# Designing a nanobody against enamine deaminase RidA

The target was enamine deaminase RidA from Pseudomonadota: MPVTFANPAGVHAPGSRYSHAALVEGPGRRLVISGQIGVAPDGTVLPAGEDQIRQAIANLGAILSAHGMGPANIVKLGVFLTDRALIPVWRAEREKFLGTLAPTSTLLLVAGLADPRFVFEVEAEAVG

The starting nanobody, numbered sequentially like the target: EVQLVESGGGLVQAGGSLRLSCVASGIGYKMDFMAWYRQPPGNERDWVATIYDEIPNYADSVKGRFTVSRDNAKNTLYLQMNSLEPEDTATYYCWDITRNIWGQGTLVTVSS

Predicted structure:
């Protein structure tokens, strides 16, 4: 399933490593992934902050891998944080996870997540 | 150019153990996001385990028996396989998920 990422000239350049659009054409598989949170496979809730972000990314990666996909298959990320101070932490972890890849992305600061212990959630769509 | 080379496969009796290695070529290579897959004879590739940074995840069929780990100083990914069963017979592949690079595989045969 071909994917074309685009940043049209009529729109301001992205301020971070993401793309404005992803055009998906043709036959293929679409994997839609529920928001991942900082909970380990045994149900342990990780400490708020960097540990939750790393665990959520690992959960996302495991879901991709289980379907024979990887970060290059991601076309959309939805990122939810409860603390502005965590944005740089997310960006550092994002670089490790995505390298130079620039999927479409929405990042929000939210008043809270489903459980007050959670400070980070990431959802994704992938094709491939 | 980066290449991944698996090793450590072989013939082992049921109940035994093997440790697989996956070595990455290339200076400055980092194994931040890696997986192990296996392909049983005549079947599709099945996911075995992933590791993101230091955080592992496992397929239910291997949980508690297999352990994935990484040695960054040696650019090596490991799969420790304990309590092996005949159903674990497969060619095992390592996969760099971030770079989308697969190794050539190493054969594991578990006999009764």
């Amino acid at each position: 399933m071909p994917v074309t990422f685009a940043n049209p000239a009529g729109v301001h350049a992205p301020g971070s490593r993401y793309s404005h659009a992803a055009l998906v054409e043709g036959p293929g598989r679409r994997l839609v992934i529920s928001g991942q949170i900082g909970v380990a496979p045994d149900g342990t809730v990780l400490p708020a902050g960097e540990d939750q972000i790393r665990q959520a990314i690992a959960n996302l990666g495991a879901i991709l891998s289980a379907h024979g996909m990887g970060p290059a298959n991601i076309v959309k990320l939805g990122v939810f944080l409860t603390d502005r101070a965590l944005i740089p932490v997310w960006r550092a972890e994002r670089e490790k996870f995505l390298g130079t890849l620039a999927p479409t992305s929405t990042l929000l600061l939210v008043a809270g997540l489903a459980d007050p212990r959670f400070v980070f959630e990431v959802e994704a769509e992938a094709v491939g | 150019e980066v290449q991944l080379v698996e090793s450590g496969g072989g013939l082992v009796q049921a109940g035994g153990s093997l440790r697989l290695s996956c070595v990455a070529s290339g200076i400055g290579y980092k194994m931040d996001f890696m997986a192990w897959y296996r392909q049983p004879p005549g079947n599709e590739r099945d996911w075995v385990a992933t590791i993101y940074d230091e955080i592992p995840n496992y397929a239910d069929s291997v949980k508690g028996r297999f352990t994935v780990s990484r040695d960054n100083a040696k650019n090596t990914l490991y799969l420790q396989m304990n309590s092996l069963e005949p159903e674990d017979t497969a060619t095992y592949y390592c996969w760099d998920i971030t770079r989308n690079i697969w190794g050539q595989g190493t054969l594991v045969t578990v006999s009764s």

All structures and effects on binding described here were computed, and none was tested by experiment.

## Step 1: Y52K

Y52K made the modelled interaction much weaker. In the starting design, the binder's CDR2 residue Y52 lay against the target's helical residues I57, A58 and F97 and hydrogen-bonded to E93, including its backbone. The lysine variant could not be placed reliably. Although lysine might pair with E93, it probably covered the nonpolar patch poorly compared with a ring.

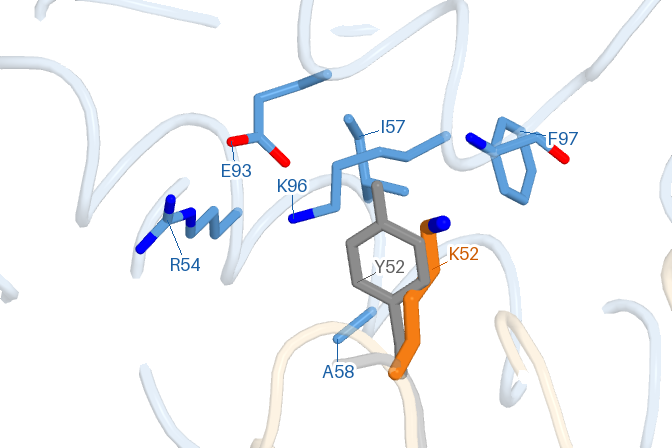
Y52K laid onto the earlier pose near target I57, A58, E93 and F97, with the old side chain gray, the new one orange and target residues blue. These views use one predicted model apiece and draw its polar contacts as dashes; the text goes by what most predictions agree on, which may be fewer bonds.

## Step 2: N57D

N57D was predicted to be harmful. The binder's N57, in CDR2, had rested on target A62, and the variant's pose was uncertain. Aspartate is nearly the same shape as asparagine, so the likely cost was a charge beside a methyl group that could not compensate for it.

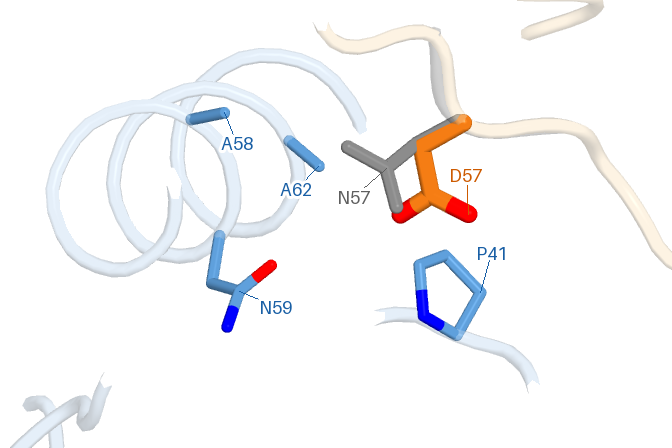
N57D overlaid on the earlier pose, with target A58, N59 and A62.

## Step 3: D32F and Y52R

With D32F and Y52R together, the modelled interaction weakened sharply. The binder's D32, in CDR1, had only grazed target K96, whereas Y52 had made extensive contact. No dependable pose emerged. Losing the tyrosine could account for the result, as in step 1, so little could be learned about F32.

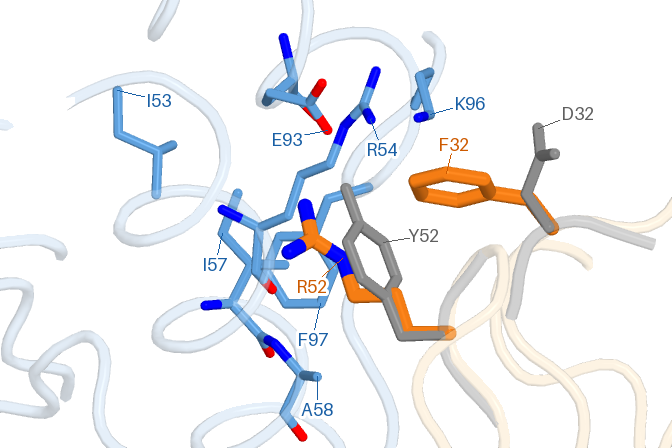
Y52R and D32F set on the earlier pose, with target I57, E93, K96 and F97.

## Step 4: D53G

The prediction for D53G was a weaker interaction. The binder's D53, in CDR2, had formed salt bridges with target R54 and K96. Glycine offered no charge and may also have loosened the loop, either of which could explain why the variant had no well-defined placement.

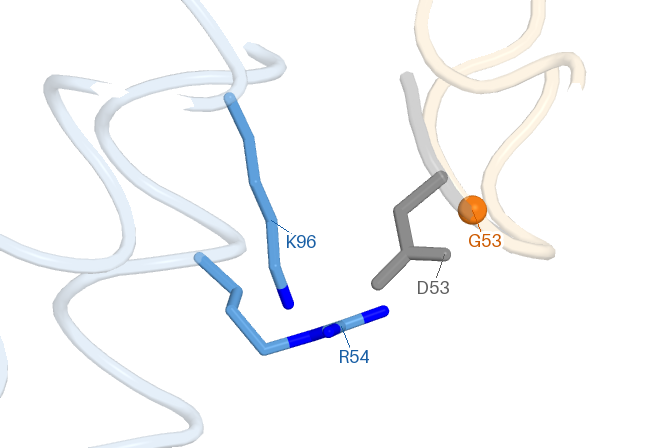
D53G beside target R54 and K96.

## Step 5: F33Y and I55V

The pair F33Y and I55V was predicted to be harmful. The binder's F33, in CDR1, had sat against target G61, P71 and F97, while its I55, in CDR2, had covered target R54, Q55 and A58. The new pose was unreliable. An added hydroxyl might have crowded the first site, or the shorter valine might have underfilled the second.

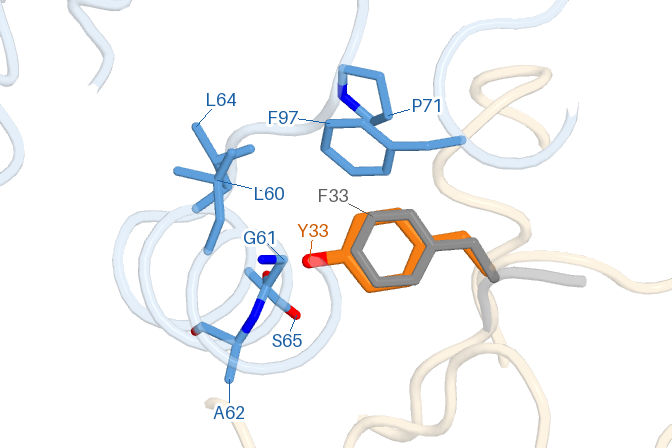
F33Y superimposed on the earlier pose, among target G61, S65, P71 and F97.

## Step 6: Y52R and N57Y

Combining Y52R with N57Y gave a far weaker modelled interaction. The binder gave up the ring that lay on target I57, A58 and F97, and put a bulky residue where asparagine had met target A62. Its position became uncertain. Since Y52R had already appeared in a large predicted loss, the effect of N57Y remained unknown.

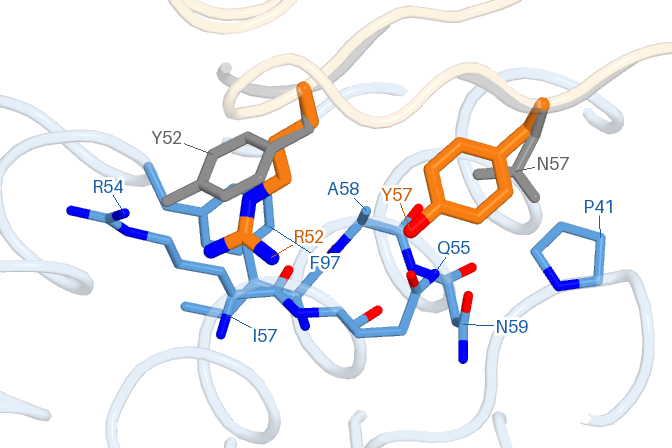
Y52R and N57Y laid onto the earlier pose, near target I57, A58, N59 and F97.

## Step 7: F33E

F33E alone was predicted to be very harmful, and it left no trustworthy pose. Target G61, P71 and F97 had given the binder's phenyl ring a largely nonpolar surface. A carboxylate there would presumably have shed water without finding a charged partner.

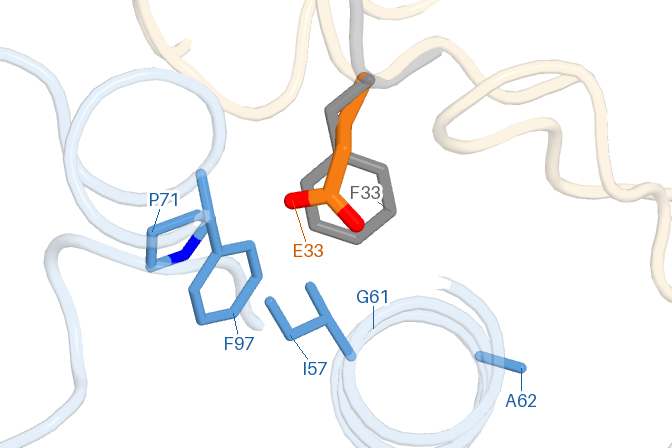
F33E overlaid on the earlier pose, with target G61, P71 and F97.

## Step 8: Y52S and I97V

The modelled interaction became much weaker with Y52S and I97V. Serine kept a hydroxyl but lacked tyrosine's reach and flat surface. Valine shortened the binder's CDR3 residue I97, which had touched target G70 and P71. The variant could not be positioned with confidence; the missing ring was the likelier cause, though neither change was isolated.

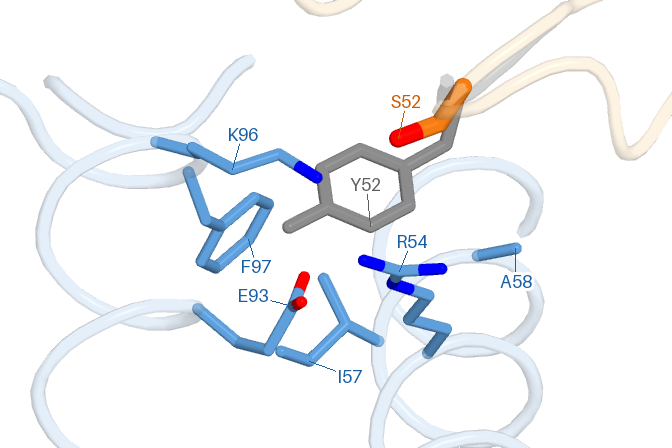
Y52S set on the earlier pose, facing target I57, A58, E93 and F97.

## Step 9: I55S and T98S

I55S with T98S weakened the modelled interaction and left the pose in doubt. The binder's T98, in CDR3, had only brushed target P71 and F97, whereas I55 had lain along target R54, Q55 and A58. Like step 5, this hinted that binder position 55 needed bulk, but a second change again clouded the comparison.

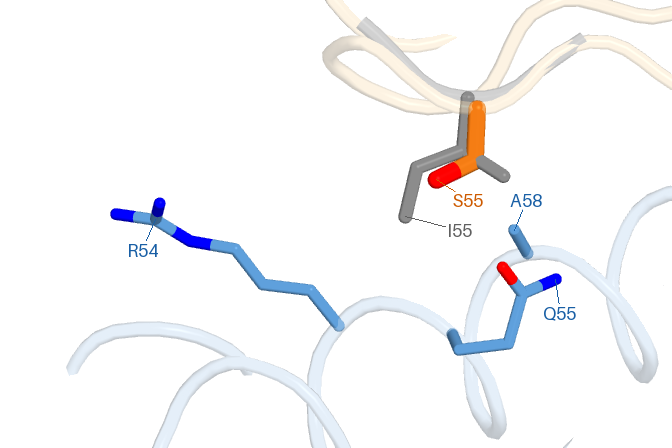
I55S superimposed on the earlier pose, beside target R54, Q55 and A58.

## Step 10: D32Y and N57T

D32Y with N57T strengthened the modelled interaction, and this variant became the current lead. The binder's Y32 rested against target K96, which aspartate had hardly reached, and its T57 kept the contact with target A62. Binder Y52 also gained contact with K96, while binder Y37 lost its hydrogen bond to the backbone of target G68 and binder W95 lost its packing there.

An aromatic face suits lysine's long hydrocarbon stem, and threonine offers alanine a methyl group without a charge. Either could have contributed.

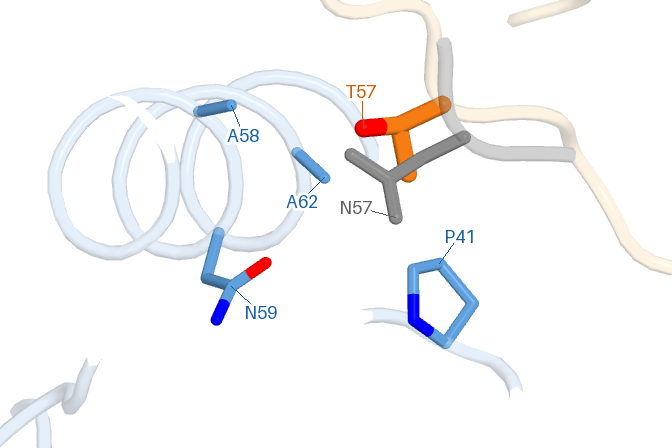
N57T next to target A58, N59 and A62.

## Step 11: Y52D

Y52D was predicted to be very harmful to the current lead. The binder's tyrosine had by now spanned target I57, A58, K96 and F97 while bonding to E93. The aspartate variant had no reliable placement, probably because a short, charged group could not cover this surface and might be repelled by E93.

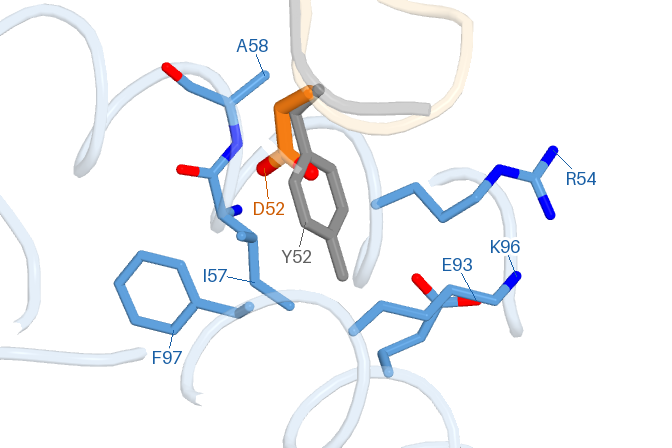
Y52D laid onto the earlier pose, with target I57, E93, K96 and F97.

## Step 12: Y52I and I55E

A much weaker modelled interaction followed Y52I and I55E. Isoleucine kept binder position 52 nonpolar but lacked the flat ring that had met target I57 and F97. Glutamate replaced the binder's hydrophobic contact with target R54, Q55 and A58. The pose was uncertain, and any attraction to R54 was evidently insufficient to rescue the pair.

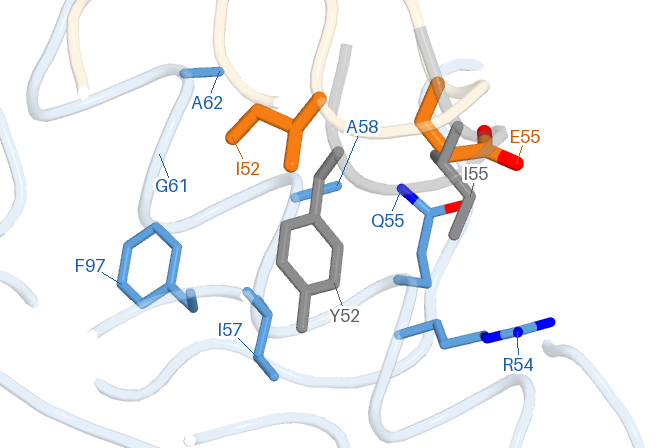
Y52I and I55E among target R54, Q55, I57, A58 and F97.

## Step 13: Y52W and W95F

Together, Y52W and W95F were predicted to do considerable harm. The binder's W95, in CDR3, had made only glancing contact with the target's loop residues M69 and G70 in the current lead. No convincing pose was found. Tryptophan may have been too large for the tyrosine's site, but W95F could also have disturbed the binder.

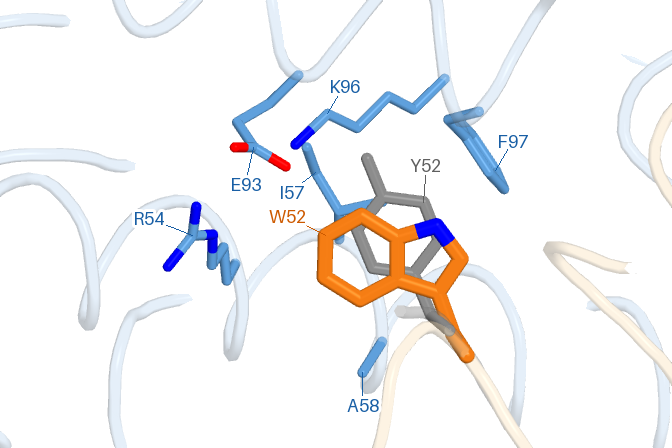
Y52W near target I57, A58, E93, K96 and F97.

## Step 14: Y52E

Y52E greatly weakened the modelled interaction, again without a dependable pose. Glutamate reaches farther than aspartate but still could not stand in for the binder's ring against target I57, A58, K96 and F97. With both positive and negative replacements faring poorly, shape and nonpolar surface seemed to matter more here than charge pairing.

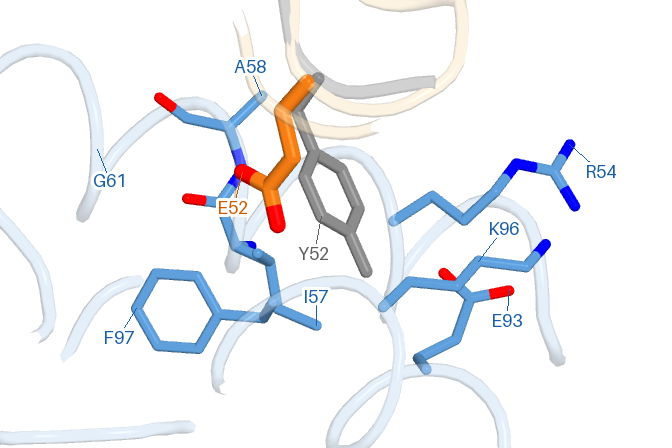
Y52E overlaid on the earlier pose, with target I57, E93, K96 and F97.

## Step 15: Y32F and I55Y

Y32F and I55Y made the modelled interaction much stronger, and both were carried forward into the current lead. The binder's F32 still met target K96. Its Y55 covered target R54, Q55 and A58 as isoleucine had, perhaps more fully with a broad ring.

Contacts also shifted elsewhere. The binder's framework residue Y37 gained hydrogen bonds to the backbone of target A66 and G68, and binder T50 gained contact with target A62 as W47 lost it. Binder Y52 lost its hydrogen bonds to target E93, suggesting that they were dispensable.

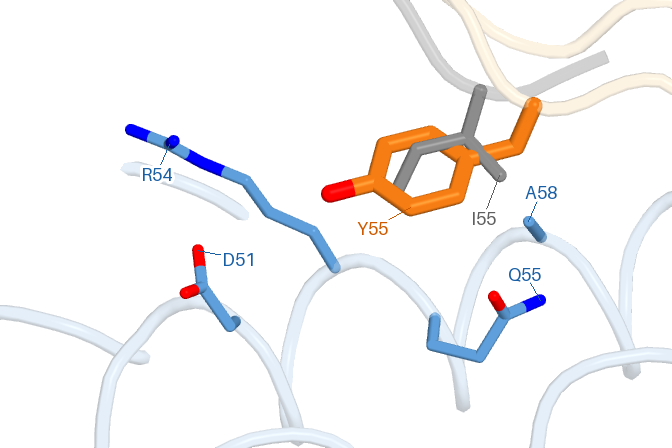
I55Y beside target D51, R54, Q55 and A58.

## Step 16: F32Y

The reversal F32Y was predicted to be very harmful. Both rings touched target K96, so the local contact did not explain the difference. With tyrosine, however, binder Y37 lost its bonds to the target's A66 and G68 backbone, and W47 replaced T50 against target A62. Binder Y52 met target R54 and bonded again to the E93 backbone.

The extra hydroxyl seemed to shift how the whole binder sat. This step isolated the predicted advantage of F32, at least alongside Y55, and F32 was kept.

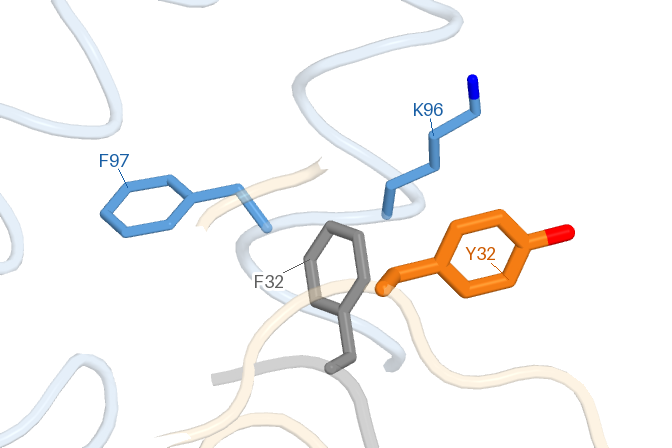
F32Y next to target K96 and F97.

## Step 17: P56L

P56L was predicted to be helpful and was kept. At this CDR2 position, proline and leucine alike only skimmed the target's loop residue P41, so the contacts did not explain the gain. Removing proline's backbone constraint may have let the neighbouring binder residues settle better.

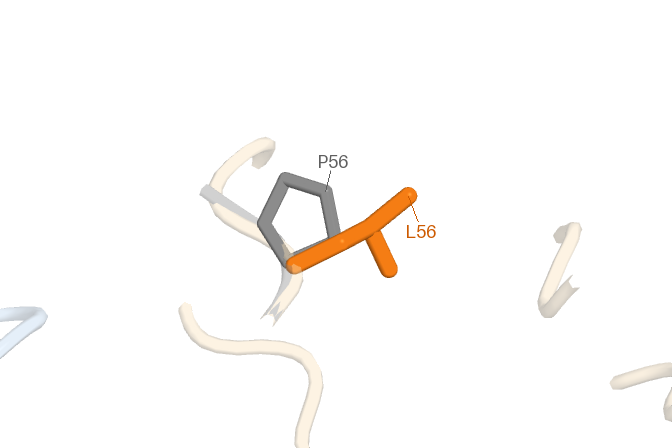
P56L, with no target residue close enough to be drawn.

## What the predictions favored

The best design carried D32F, I55Y, P56L and N57T. It had a confidently modelled interface and a far stronger predicted interaction than the start.

Its sequence was: EVQLVESGGGLVQAGGSLRLSCVASGIGYKMFFMAWYRQPPGNERDWVATIYDEYLTYADSVKGRFTVSRDNAKNTLYLQMNSLEPEDTATYYCWDITRNIWGQGTLVTVSS

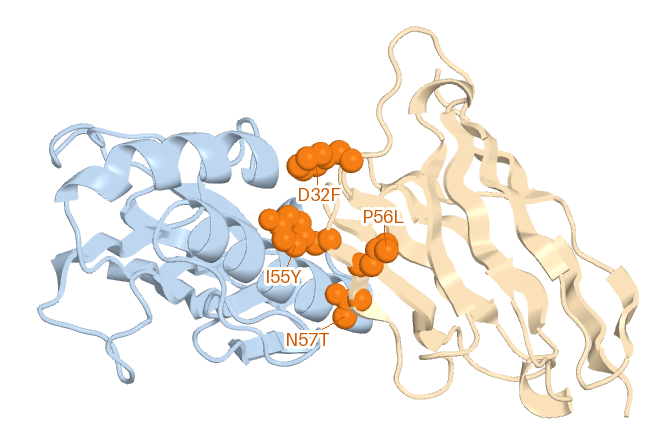
The final complex, with the target pale blue, the binder pale orange and side chains that differ from the start shown as orange spheres.

The predictions favored aromatic side chains against this mostly helical site. Binder Y52 covered target I57, A58 and F97, and binder F33 covered target G61, P71 and F97. At binder position 32, beside target K96, phenylalanine was preferred to tyrosine. Binder Y55 lay along target R54, Q55 and A58, although its own benefit was never isolated.

Near target A62, the models accommodated a small, neutral T57 on the binder, with leucine preferred to proline at neighbouring position 56. Binder Y37 hydrogen-bonded to the backbone of target S65, A66 and G68, and binder T50 bonded to S65. The binder's W47 rested on target A66, and its W95 on target S65, G68 and M69. Aspartate was favored over glycine at binder position 53, though its early salt bridges were not among the final contacts.

The predictions argued against replacing Y52, and against negative charge at binder positions 33 and 57. Less certainly, because those changes came in pairs, they also disfavored smaller or acidic side chains at binder position 55.